# Replacements in an antibody Fv against a DUF4288 domain-containing protein

The target is a DUF4288 domain-containing protein from Flavobacterium, and the sequence shown may be one domain of it. The binder is an antibody Fv, a heavy-chain and a light-chain variable domain. All structures and rankings here are computed, not measured in a laboratory.

Target sequence: MEYTIVNRQINISDKKYWILSGELNNYTIKQLNQTISDMEDVFNGKYPSSSFYGEVVFCVEYDKSKAKIEYYSEYVSEEPTLDIYNMLKDFRDKLIKYESEQNI

Starting design: VH: QVQLVQSGAEVKKPGSSVKVSCKASGGNFNFQVISWVRQAPGQGLEWMGGIFTFFGIPNYAQKFQGRVTITADESTSTAYMELSSLRSEDTAVYYCARIRRYGMRSFLISVWGQGTMVTVSS VL: QSVLTQPPSVSGAPGQRVTISCTGGNSNILSGNYVHWYQQLPGAAPKLLIYGNNKRSSGVPDRFSGSQSGTSASLAITGLQADDEADYYCQSYEYKLRTFFFGGGTQLTVL

Folding the sequences together gives this model.
């Protein structure tokens, strides 16, 4: 998965994740870790489903297999939950590196 | 820390149109939902519609469907609301507003513009 | 369709407590939905006061509080002060209709 840094934001170049990645830049590392942990609880059967959302636009509802993505109340796509999980971990790792380099 | 600055007051004749601008600063304009709310003198708040700026696709309150056009210009970070076929009851202060999500299925207004008075006089 | 109903006015003396109700009438608009509250001082744009039923916006003193139960929401103001004189609006969002609904507004007078 290819990404870029534009105007102090990390963006995922993949078309289906570009808008979602824009708002993920507003997450703290703590919020990303909590979101990833919540997904792991769903994979392990602690909850049948869960969700996460951005400040303004995106909302993702998921169970252990599928994740539904909406932007501003409008359905956009359905992705494998594992793909969203791996994307979040990759985004978190890149955000950690970026913040370390910017001393933020 | 988004700020919204609107165009100045307007006086219009019945049957004409008005276009109000709303310039956003702070944040990334592409990830904004800009909404429009009006308030007639001495009356309450009335939501007119909004736009997700990246897709440029508006949604409108049923009451205004067919008369209101909401657009966004990403190059100038400016949203617009145009109301056509003006009548005296359209005399109001028109606010632009930045929307914030709360939870999975709720939205609120986090930032309001200063308002634009539109007077429709016959 | 859903309509949010507020009393047109409420009043109280300085130091007293007042409440402002917001109800969905015969609709379930508030059941399972969040209610947000706005304060509009005379001559000013509205500002966010309470969100998510009971959370205060930045800078809002704790004498302002909100609650929601079933089809009704309430804004409470304790230790009433003269500069609390304003119009207060509740607001919800109906997800299936993609529509914002405001209550009719309540004019608070401090006597």
């Amino acid at each position: 998965m290819e990404y870029t840094i534009v105007n102090r934001q990390i963006n995922i170049s993949d078309k289906k994740y570009w808008i979602l990645s824009g708002e993920l830049n507003n997450y703290t590392i703590k919020q990303l870790n909590q979101t990833i942990s919540d997904m792991e609880d769903v994979f392990n059967g602690k909850y049948p489903s869960s969700s996460f959302y951005g400040e303004v636009v995106f909302c993702v509802e998921y169970d252990k297999s599928k994740a539904k993505i909406e932007y501003y109340s409008e359905y956009v796509s359905e992705e494998p939950t594992l793909d969203i999980y791996n994307m979040l971990k990759d985004f978190r790792d890149k955000l950690i590196k970026y913040e370390s380099e910017q001393n933020i | 820390q988004v700020q919204l600055v609107q165009s100045g007051a307007e006086v219009k004749k019945p049957g004409s149109s008005v276009k109000v601008s709303c310039k956003a600063s702070g944040g990334n304009f592409n990830f904004q939902v800009i909404s429009w709310v009006r308030q007639a003198p001495g009356q309450g708040l009335e939501w007119m519609g909004g736009i997700f700026t990246f897709f440029g696709i508006p949604n409108y309150a049923q009451k205004f469907q067919g008369r209101v056009t909401i657009t966004a210009d990403e190059s100038t970070s400016t949203a617009y609301m145009e109301l056509s076929s003006l009548r005296s009851e359209d005399t109001a202060v028109y606010y632009c507003a930045r929307i914030r999500r709360y939870g999975m299925r709720s939205f609120l207004i986090s930032v309001w513009g200063q308002g634009t008075m539109v007077t429709v006089s016959s | 369709q859903s309509v949010l109903t507020q009393p047109p006015s409420v009043s109280g003396a300085p130091g007293q407590r007042v409440t402002i109700s917001c109800t969905g009438g015969n609709s379930n608009i508030l059941s399972g939905n969040y209610v947000h509250w706005y304060q509009q001082l005379p001559g000013a744009a509205p500002k966010l006061l309470i969100y998510g039923n009971n959370k205060r916006s930045s800078g809002v003193p704790d004498r302002f509080s909100g609650s929601q139960s079933g089809t009704s929401a309430s804004l409470a103001i304790t230790g009433l002060q003269a500069d609390d004189e304003a119009d207060y609006y509740c607001q919800s969002y109906e997800y299936k209709l993609r529509t914002f609904f405001f209550g009719g507004g309540t004019q608070l007078t401090v006597l």

Binder residues are labelled heavy-chain or light-chain and numbered sequentially along each chain. Each design is compared with the reference, meaning the best design so far.

## The site

The target offers a greasy helical patch, Trp18 and Ile19, with Gly22 beside it and Lys15 and Lys16 nearby. Next to it lie Val56, Val57, Tyr71 and Tyr72, and acidic residues are scattered around: Glu55, Glu61, Glu70 and Glu74.

In the starting model, heavy-chain Phe31, Phe52, Phe54 and Phe55 gather around target Ile19. Heavy-chain Arg101, in CDR-H3, lies along the strand residues and bonds to the target backbone. Light-chain Tyr93 and Tyr95 hydrogen-bond to target Ser73 and Glu70.

## Heavy-chain Phe52 to Leu

Phe52 sits in CDR-H2 against target Ile19 and Val57. What happens when this aromatic ring becomes a smaller, still greasy side chain?

Prediction: the design ranks better than the reference and replaces it. Leu52 keeps both contacts and adds target Tyr71. Elsewhere, heavy-chain Phe55 gains Lys16 and light-chain Phe100 gains Tyr72. A likely reason is that this spot needs a nonpolar side chain but not an aromatic one.

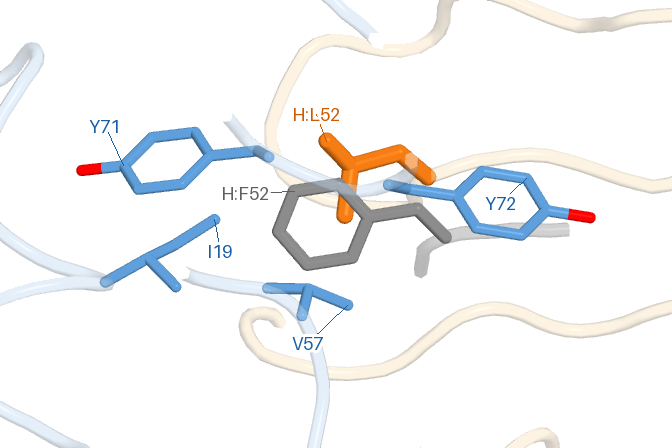
Heavy-chain Phe52 to Leu, with the old side chain in gray, the new one in orange and target Ile19, Val57, Tyr71 and Tyr72 in blue. Dashes in these pictures mark polar contacts in a single prediction; some don't hold up in repeat predictions, and the text doesn't count them.

## Heavy-chain Phe55 to His, with heavy-chain Ile99 to Lys

Phe55, in CDR-H2, touches target Lys16, Ile19 and Tyr71. Ile99, in CDR-H3, has only slight contact with Val56 and Tyr72. How does the design fare with both made polar?

Prediction: predicted affinity falls sharply, and the reference stays. His55 keeps only Ile19, while Lys99 settles against Tyr72. Heavy-chain Phe31 also loses Trp18 and Ile19, and Leu52 loses Ile19. Histidine is probably too polar to replace phenylalanine here, though the shares of the two replacements cannot be separated.

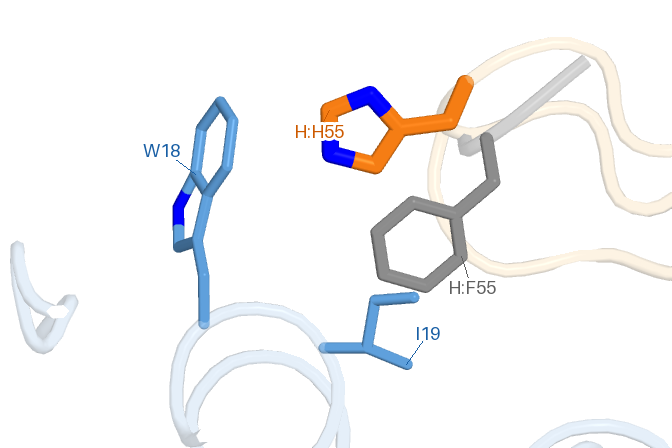
Heavy-chain Phe55 to His near target Trp18 and Ile19, with the old binder laid onto the new pose.

## Heavy-chain Phe31 to Leu, with heavy-chain Val33 to Phe

Both residues sit in CDR-H1. Phe31 lies on target Trp18, Ile19 and Gly22, and Val33 on Tyr72. Does it help to shrink one and enlarge the other?

Prediction: together they rank better, and this design becomes the reference. Leu31 keeps Ile19 and Gly22 but gives up Trp18; Phe33 still meets Tyr72. Heavy-chain Asn59 gains Tyr72, and Arg101 gains Phe58. An aromatic ring at 33 plausibly suits the tyrosine, but the pair shares the credit.

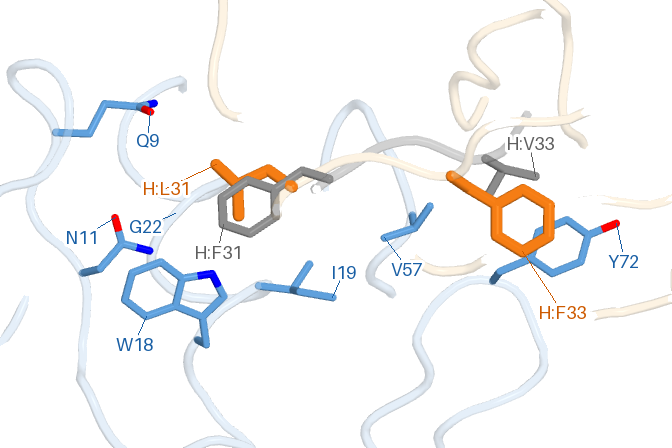
Heavy-chain Phe31 to Leu and Val33 to Phe, with target Gln9, Asn11, Trp18, Ile19, Gly22, Val57 and Tyr72.

## Light-chain Phe100 to Lys

Phe100, in CDR-L3, rests against target Tyr72. Can a long, charged side chain do its job?

Prediction: it ranks far worse, so the reference is unchanged. Lys100 forms a hydrogen bond to Tyr72 in place of the ring's contact, and heavy-chain Asn59 loses its own contact with that tyrosine. The new bond apparently does not repay the loss of a nonpolar aromatic surface.

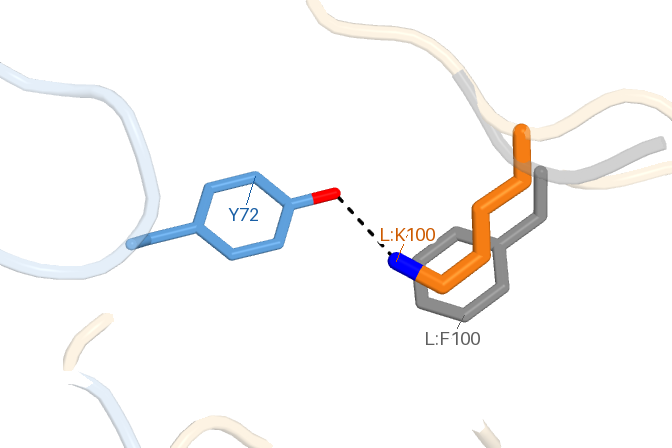
Light-chain Phe100 to Lys beside target Tyr72.

## Heavy-chain Asn28 to Asp, with heavy-chain Phe107 to Met

Asn28, in CDR-H1, has only slight contact with target Gln9 and Trp18. Phe107, in CDR-H3, lies on Tyr72. What do a new negative charge and a flexible, nonpolar side chain do?

Prediction: the ranking drops a long way, and the reference holds. Asp28 has no lasting contact. Met107 still reaches Tyr72, and heavy-chain Arg105 even gains a salt bridge with Glu70, while Arg101 loses a backbone pairing with Val56. These mixed contact changes do not clearly explain so large a fall.

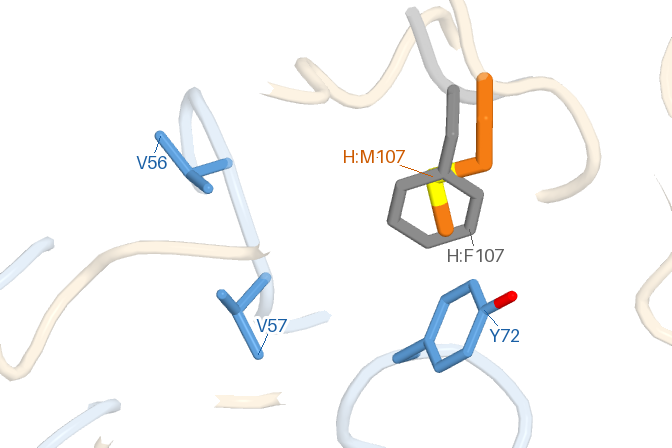
Heavy-chain Phe107 to Met, with target Val56, Val57 and Tyr72.

## Heavy-chain Phe33 to Asp, with heavy-chain Arg98 to Leu

Phe33 lies on target Tyr72; Arg98, in CDR-H3, only grazes Val56. What follows when the ring becomes an acid and the arginine becomes greasy?

Prediction: this design ranks far worse and is not carried forward. Neither new residue can be placed with confidence, so there are no new contacts to read. A charged aspartate probably suits the nonpolar and aromatic surroundings of position 33 poorly, but the double replacement does not isolate it.

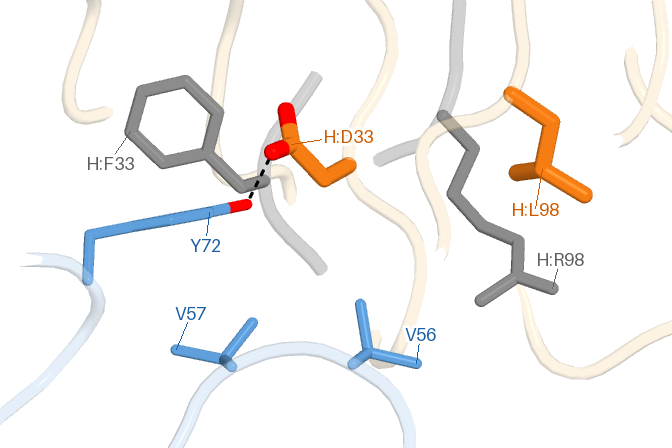
Heavy-chain Phe33 to Asp and Arg98 to Leu, with target Val56, Val57 and Tyr72.

## Heavy-chain Phe107 to Leu

Here Phe107 changes alone, from an aromatic ring to a smaller greasy side chain. Is greasiness enough against target Tyr72?

Prediction: no; predicted affinity falls heavily, and the reference remains. The model gives no reliable placement for Leu107, so the contacts cannot show how the loss arises. Since leucine is also nonpolar, the inference is that the size or aromatic character of phenylalanine matters here.

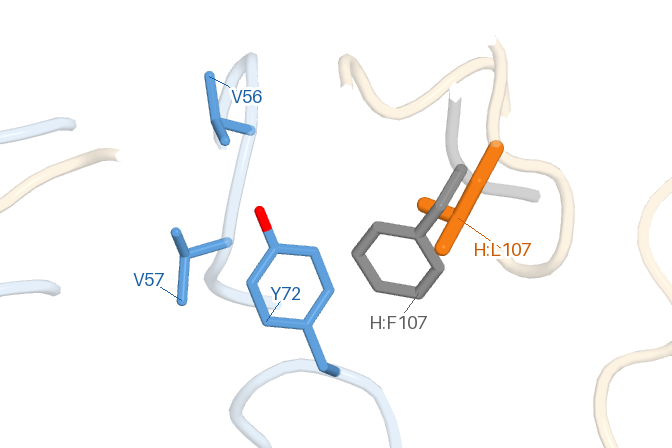
Heavy-chain Phe107 to Leu, with target Val56, Val57 and Tyr72.

## Heavy-chain Leu31 to Asn, with heavy-chain Phe107 to Leu

Leu31 touches target Ile19 and Gly22. How does a polar side chain there fare, combined with leucine at 107?

Prediction: the design ranks far worse, leaving the reference in place. Neither residue is confidently positioned. Leucine at 107 ranks far worse on its own, so this result says little about Asn31, although a polar amide is not an obvious match for Ile19.

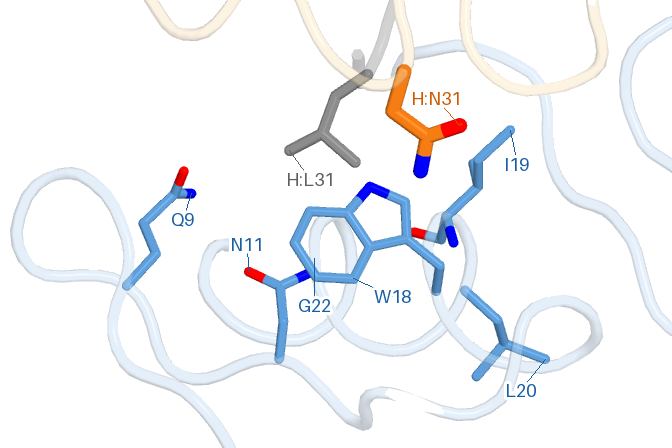
Heavy-chain Leu31 to Asn, laid onto the earlier design's pose, with target Gln9, Asn11, Trp18, Ile19, Leu20 and Gly22.

## Light-chain Tyr95 to Ile

Tyr95, in CDR-L3, hydrogen-bonds to target Glu70. What if it becomes purely nonpolar?

Prediction: it ranks worse, and the reference is kept. Ile95 has only slight contact with Ser73, and the bond to Glu70 is gone. An isoleucine side chain cannot hydrogen-bond, which probably leaves the acid unanswered.

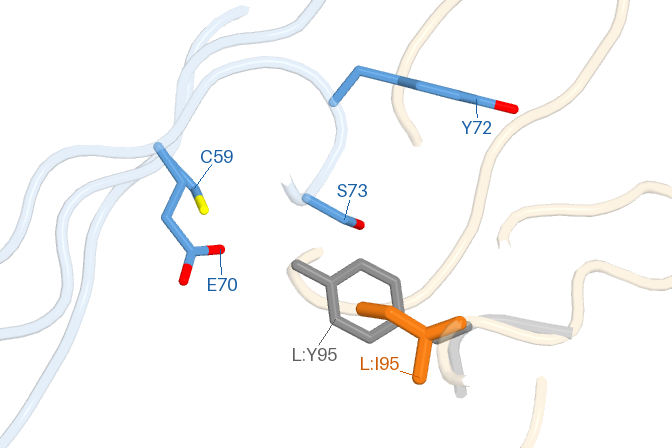
Light-chain Tyr95 to Ile, with target Cys59, Glu70, Tyr72 and Ser73.

## Heavy-chain Phe33 to Leu, with heavy-chain Ile99 to Glu

Phe33 lies on target Tyr72, and Ile99 only brushes Val56 and Tyr72. Can leucine and an acid serve instead?

Prediction: far worse than the reference, which stays. Locally the contacts look sound: Leu33 meets Val57 and Tyr72, and Glu99 hydrogen-bonds to Tyr72. Yet heavy-chain Asn59 and light-chain Phe100 both lose Tyr72, and heavy-chain Arg101 loses Cys59. The new polar contact may come at the expense of nonpolar ones, but neither replacement can be blamed alone.

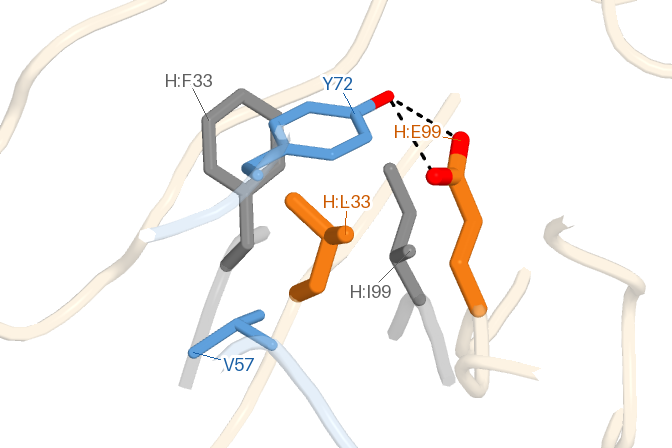
Heavy-chain Phe33 to Leu and Ile99 to Glu, with target Val57 and Tyr72.

## Heavy-chain Phe55 to Val, with light-chain Arg98 to Ser

Phe55 touches target Lys15, Ile19 and Tyr71; light-chain Arg98, in CDR-L3, lies on Ser73. What does trimming both do?

Prediction: predicted affinity falls, and the reference is retained. Val55 has no lasting contact. Ser98 hydrogen-bonds to Glu74, and its backbone bonds to Tyr72. Valine is probably too small to span what phenylalanine covers, though the loss belongs to the pair.

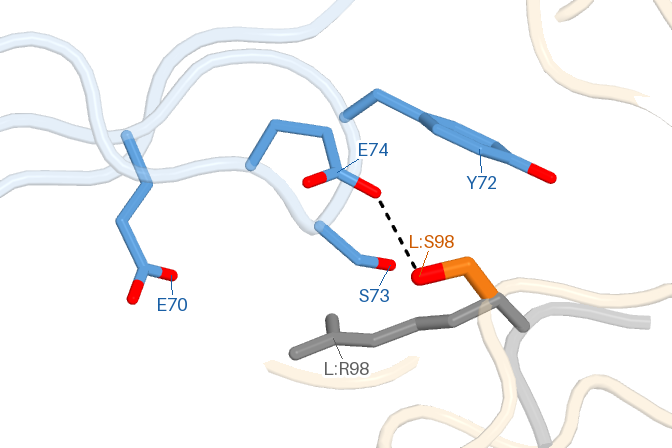
Light-chain Arg98 to Ser, with target Glu70, Tyr72, Ser73 and Glu74.

## Heavy-chain Met104 to Ala, with light-chain Tyr95 to Arg

Met104, in CDR-H3, covers target Ser51, Tyr53, Cys59 and Glu61. Light-chain Tyr95 hydrogen-bonds to Glu70. What comes of cutting back the first and giving the second a positive charge?

Prediction: the design ranks better and becomes the reference. Ala104 keeps only slight contact, while Arg95 forms a salt bridge with Glu70. Heavy-chain Phe33 gains Val57, Trp47 gains Tyr72 and Arg100 gains Glu55. Opposite charges at 95 offer a plausible reason, but the replacements were not tried separately.

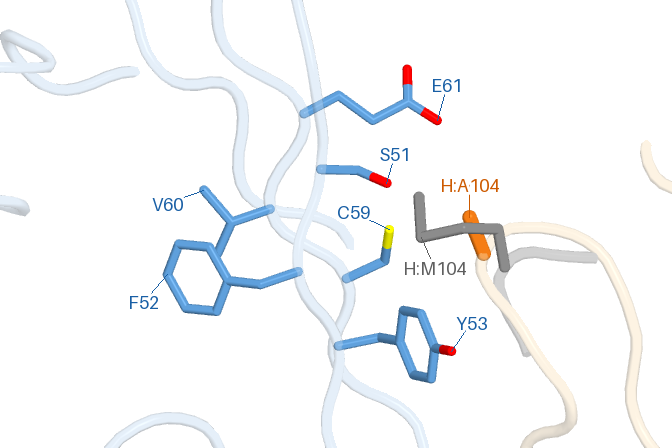
Heavy-chain Met104 to Ala, with target Ser51, Phe52, Tyr53, Cys59, Val60 and Glu61.

## Heavy-chain Phe107 to Met, with light-chain Phe100 to Pro

In the new reference, Phe107 touches target Val57 and Tyr72, and light-chain Phe100 touches Tyr72. Can two non-aromatic residues take over?

Prediction: it ranks far worse, and the reference stands. Met107 keeps Tyr72 but loses Val57; Pro100 has no lasting contact. Heavy-chain Asn30 and Leu31 also lose Trp18. Losing two aromatic rings beside a tyrosine is the likely problem, with the shares unresolved.

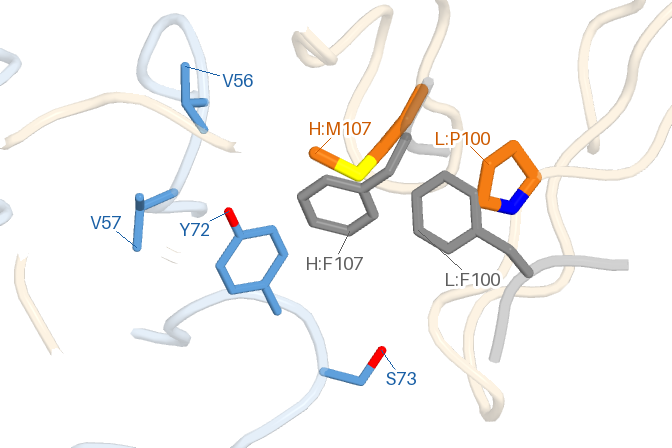
Heavy-chain Phe107 to Met and light-chain Phe100 to Pro, with target Val56, Val57, Tyr72 and Ser73.

## Heavy-chain Phe54 to Lys

Phe54, in CDR-H2, lies on target Lys15, Trp18 and Ile19. Does a lysine suit this place?

Prediction: predicted affinity falls by a wide margin; the reference is unchanged. Lys54 keeps Trp18 but loses Lys15 and Ile19. Heavy-chain Trp47 also loses Tyr72, and Phe107 loses Val57. A positive charge probably fits badly on a greasy patch that already has a lysine beside it.

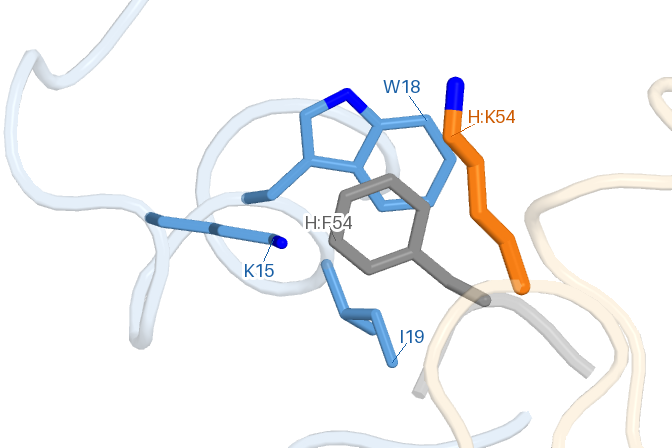
Heavy-chain Phe54 to Lys, with target Lys15, Trp18 and Ile19.

## Heavy-chain Arg105 to Asp

Arg105, in CDR-H3, has no lasting contact in the reference model. Does reversing its charge matter?

Prediction: the design ranks worse, so the reference remains. Asp105 lies close to target Glu61, and two negative charges repel, which is the likely reason.

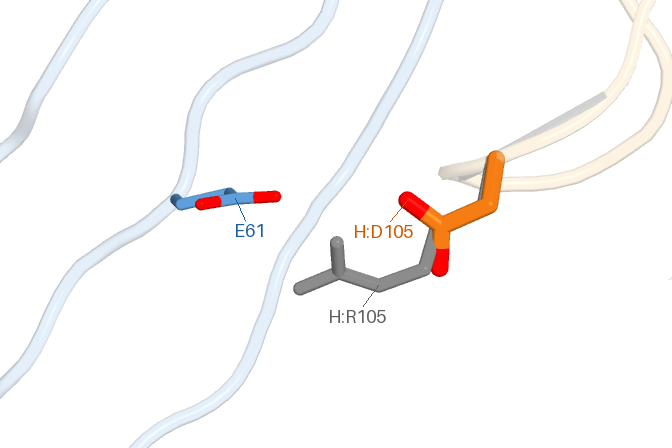
Heavy-chain Arg105 to Asp beside target Glu61.

## Heavy-chain Arg101 to Met, with heavy-chain Ala104 to Ile

Arg101 touches target Tyr53, Val56, Phe58 and Cys59, and its side chain hydrogen-bonds to the backbone of Val57 and Phe58. Ala104 is barely in contact. What if both become larger or greasier, nonpolar residues?

Prediction: far worse, and the reference is kept. Met101 retains the backbone pairings with Glu55 and Val56 but loses the side-chain hydrogen bonds, which methionine is poorly suited to replace. Ile104 gains Ser51, Tyr53 and Cys59, and light-chain Arg98 gains a salt bridge with Glu74. Those gains do not rescue the pair.

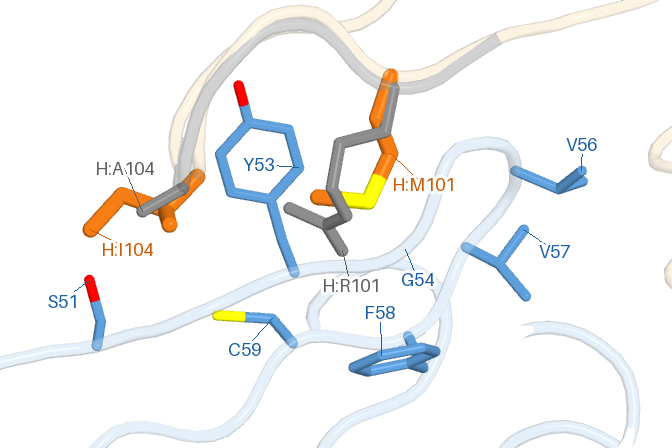
Heavy-chain Arg101 to Met and Ala104 to Ile, with target Ser51, Tyr53, Gly54, Val56, Val57, Phe58 and Cys59.

## Light-chain Tyr93 to Met

Tyr93, in CDR-L3, lies on target Tyr72 and Ser73 and hydrogen-bonds to Ser73. Is a flexible nonpolar residue an adequate substitute?

Prediction: the design ranks far worse, and the reference stays. Met93 still touches Tyr72 but loses Ser73 and the hydrogen bond. Light-chain Arg98 gains a salt bridge with Glu74, while heavy-chain Trp47 loses Tyr72. The missing hydroxyl and ring are the likely cause.

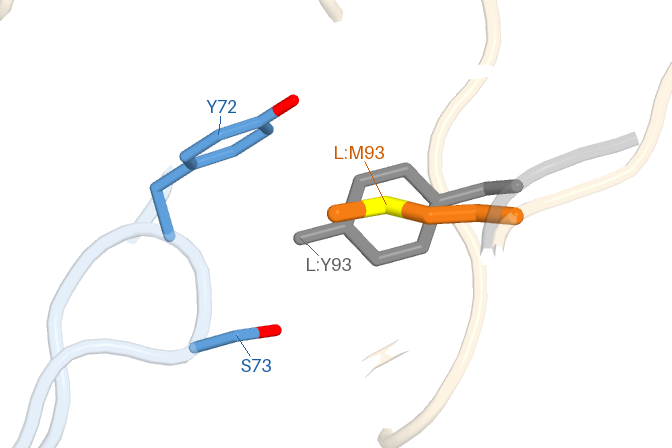
Light-chain Tyr93 to Met, with target Tyr72 and Ser73.

## The best design

The best design carries heavy-chain Leu31, Phe33, Leu52 and Ala104 and light-chain Arg95. It ranks far better than the starting design.

Best design: VH: QVQLVQSGAEVKKPGSSVKVSCKASGGNFNLQFISWVRQAPGQGLEWMGGILTFFGIPNYAQKFQGRVTITADESTSTAYMELSSLRSEDTAVYYCARIRRYGARSFLISVWGQGTMVTVSS VL: QSVLTQPPSVSGAPGQRVTISCTGGNSNILSGNYVHWYQQLPGAAPKLLIYGNNKRSSGVPDRFSGSQSGTSASLAITGLQADDEADYYCQSYERKLRTFFFGGGTQLTVL

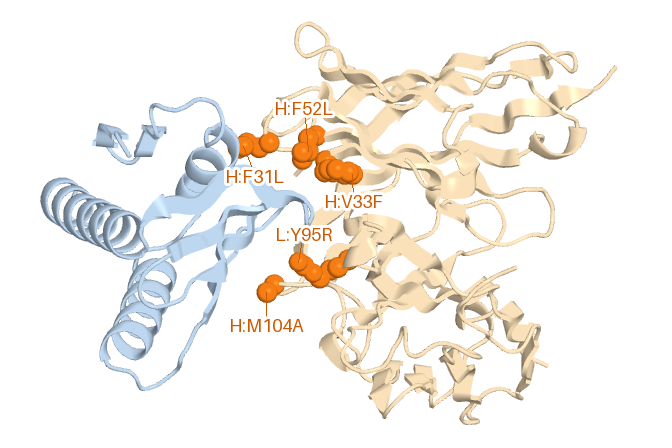
The whole complex, with the target in pale blue, the binder in pale orange and the side chains that differ from the start as orange spheres.

## What this target wants from a binder

Against the helical patch of Trp18 and Ile19, the predictions favor nonpolar side chains from the heavy chain. Phenylalanine at 54 has the clearest support, since lysine there ranks far worse by itself. Leucine suits 52. Phenylalanine at 55 and leucine at 31 also look favorable, but their evidence comes from paired replacements.

Around target Tyr72, the predictions favor aromatic residues: heavy-chain Phe107, where leucine alone ranks far worse, and light-chain Phe100, where lysine alone does. Heavy-chain Phe33 fits the same pattern, less certainly. Light-chain Tyr93 adds a hydrogen bond to Ser73 that methionine cannot replace.

Near the acids, the advice is to offer hydrogen bonds or positive charge and avoid negative charge. Light-chain position 95 should answer Glu70: isoleucine ranks worse, while arginine appears in a better-ranked pair. Aspartate at heavy-chain 105, near Glu61, is best avoided. Heavy-chain Arg101 is worth keeping for its bonds to the target backbone, though its only test came with a second replacement. Small alanine at 104 is tolerated in the best design, but its own effect remains unknown.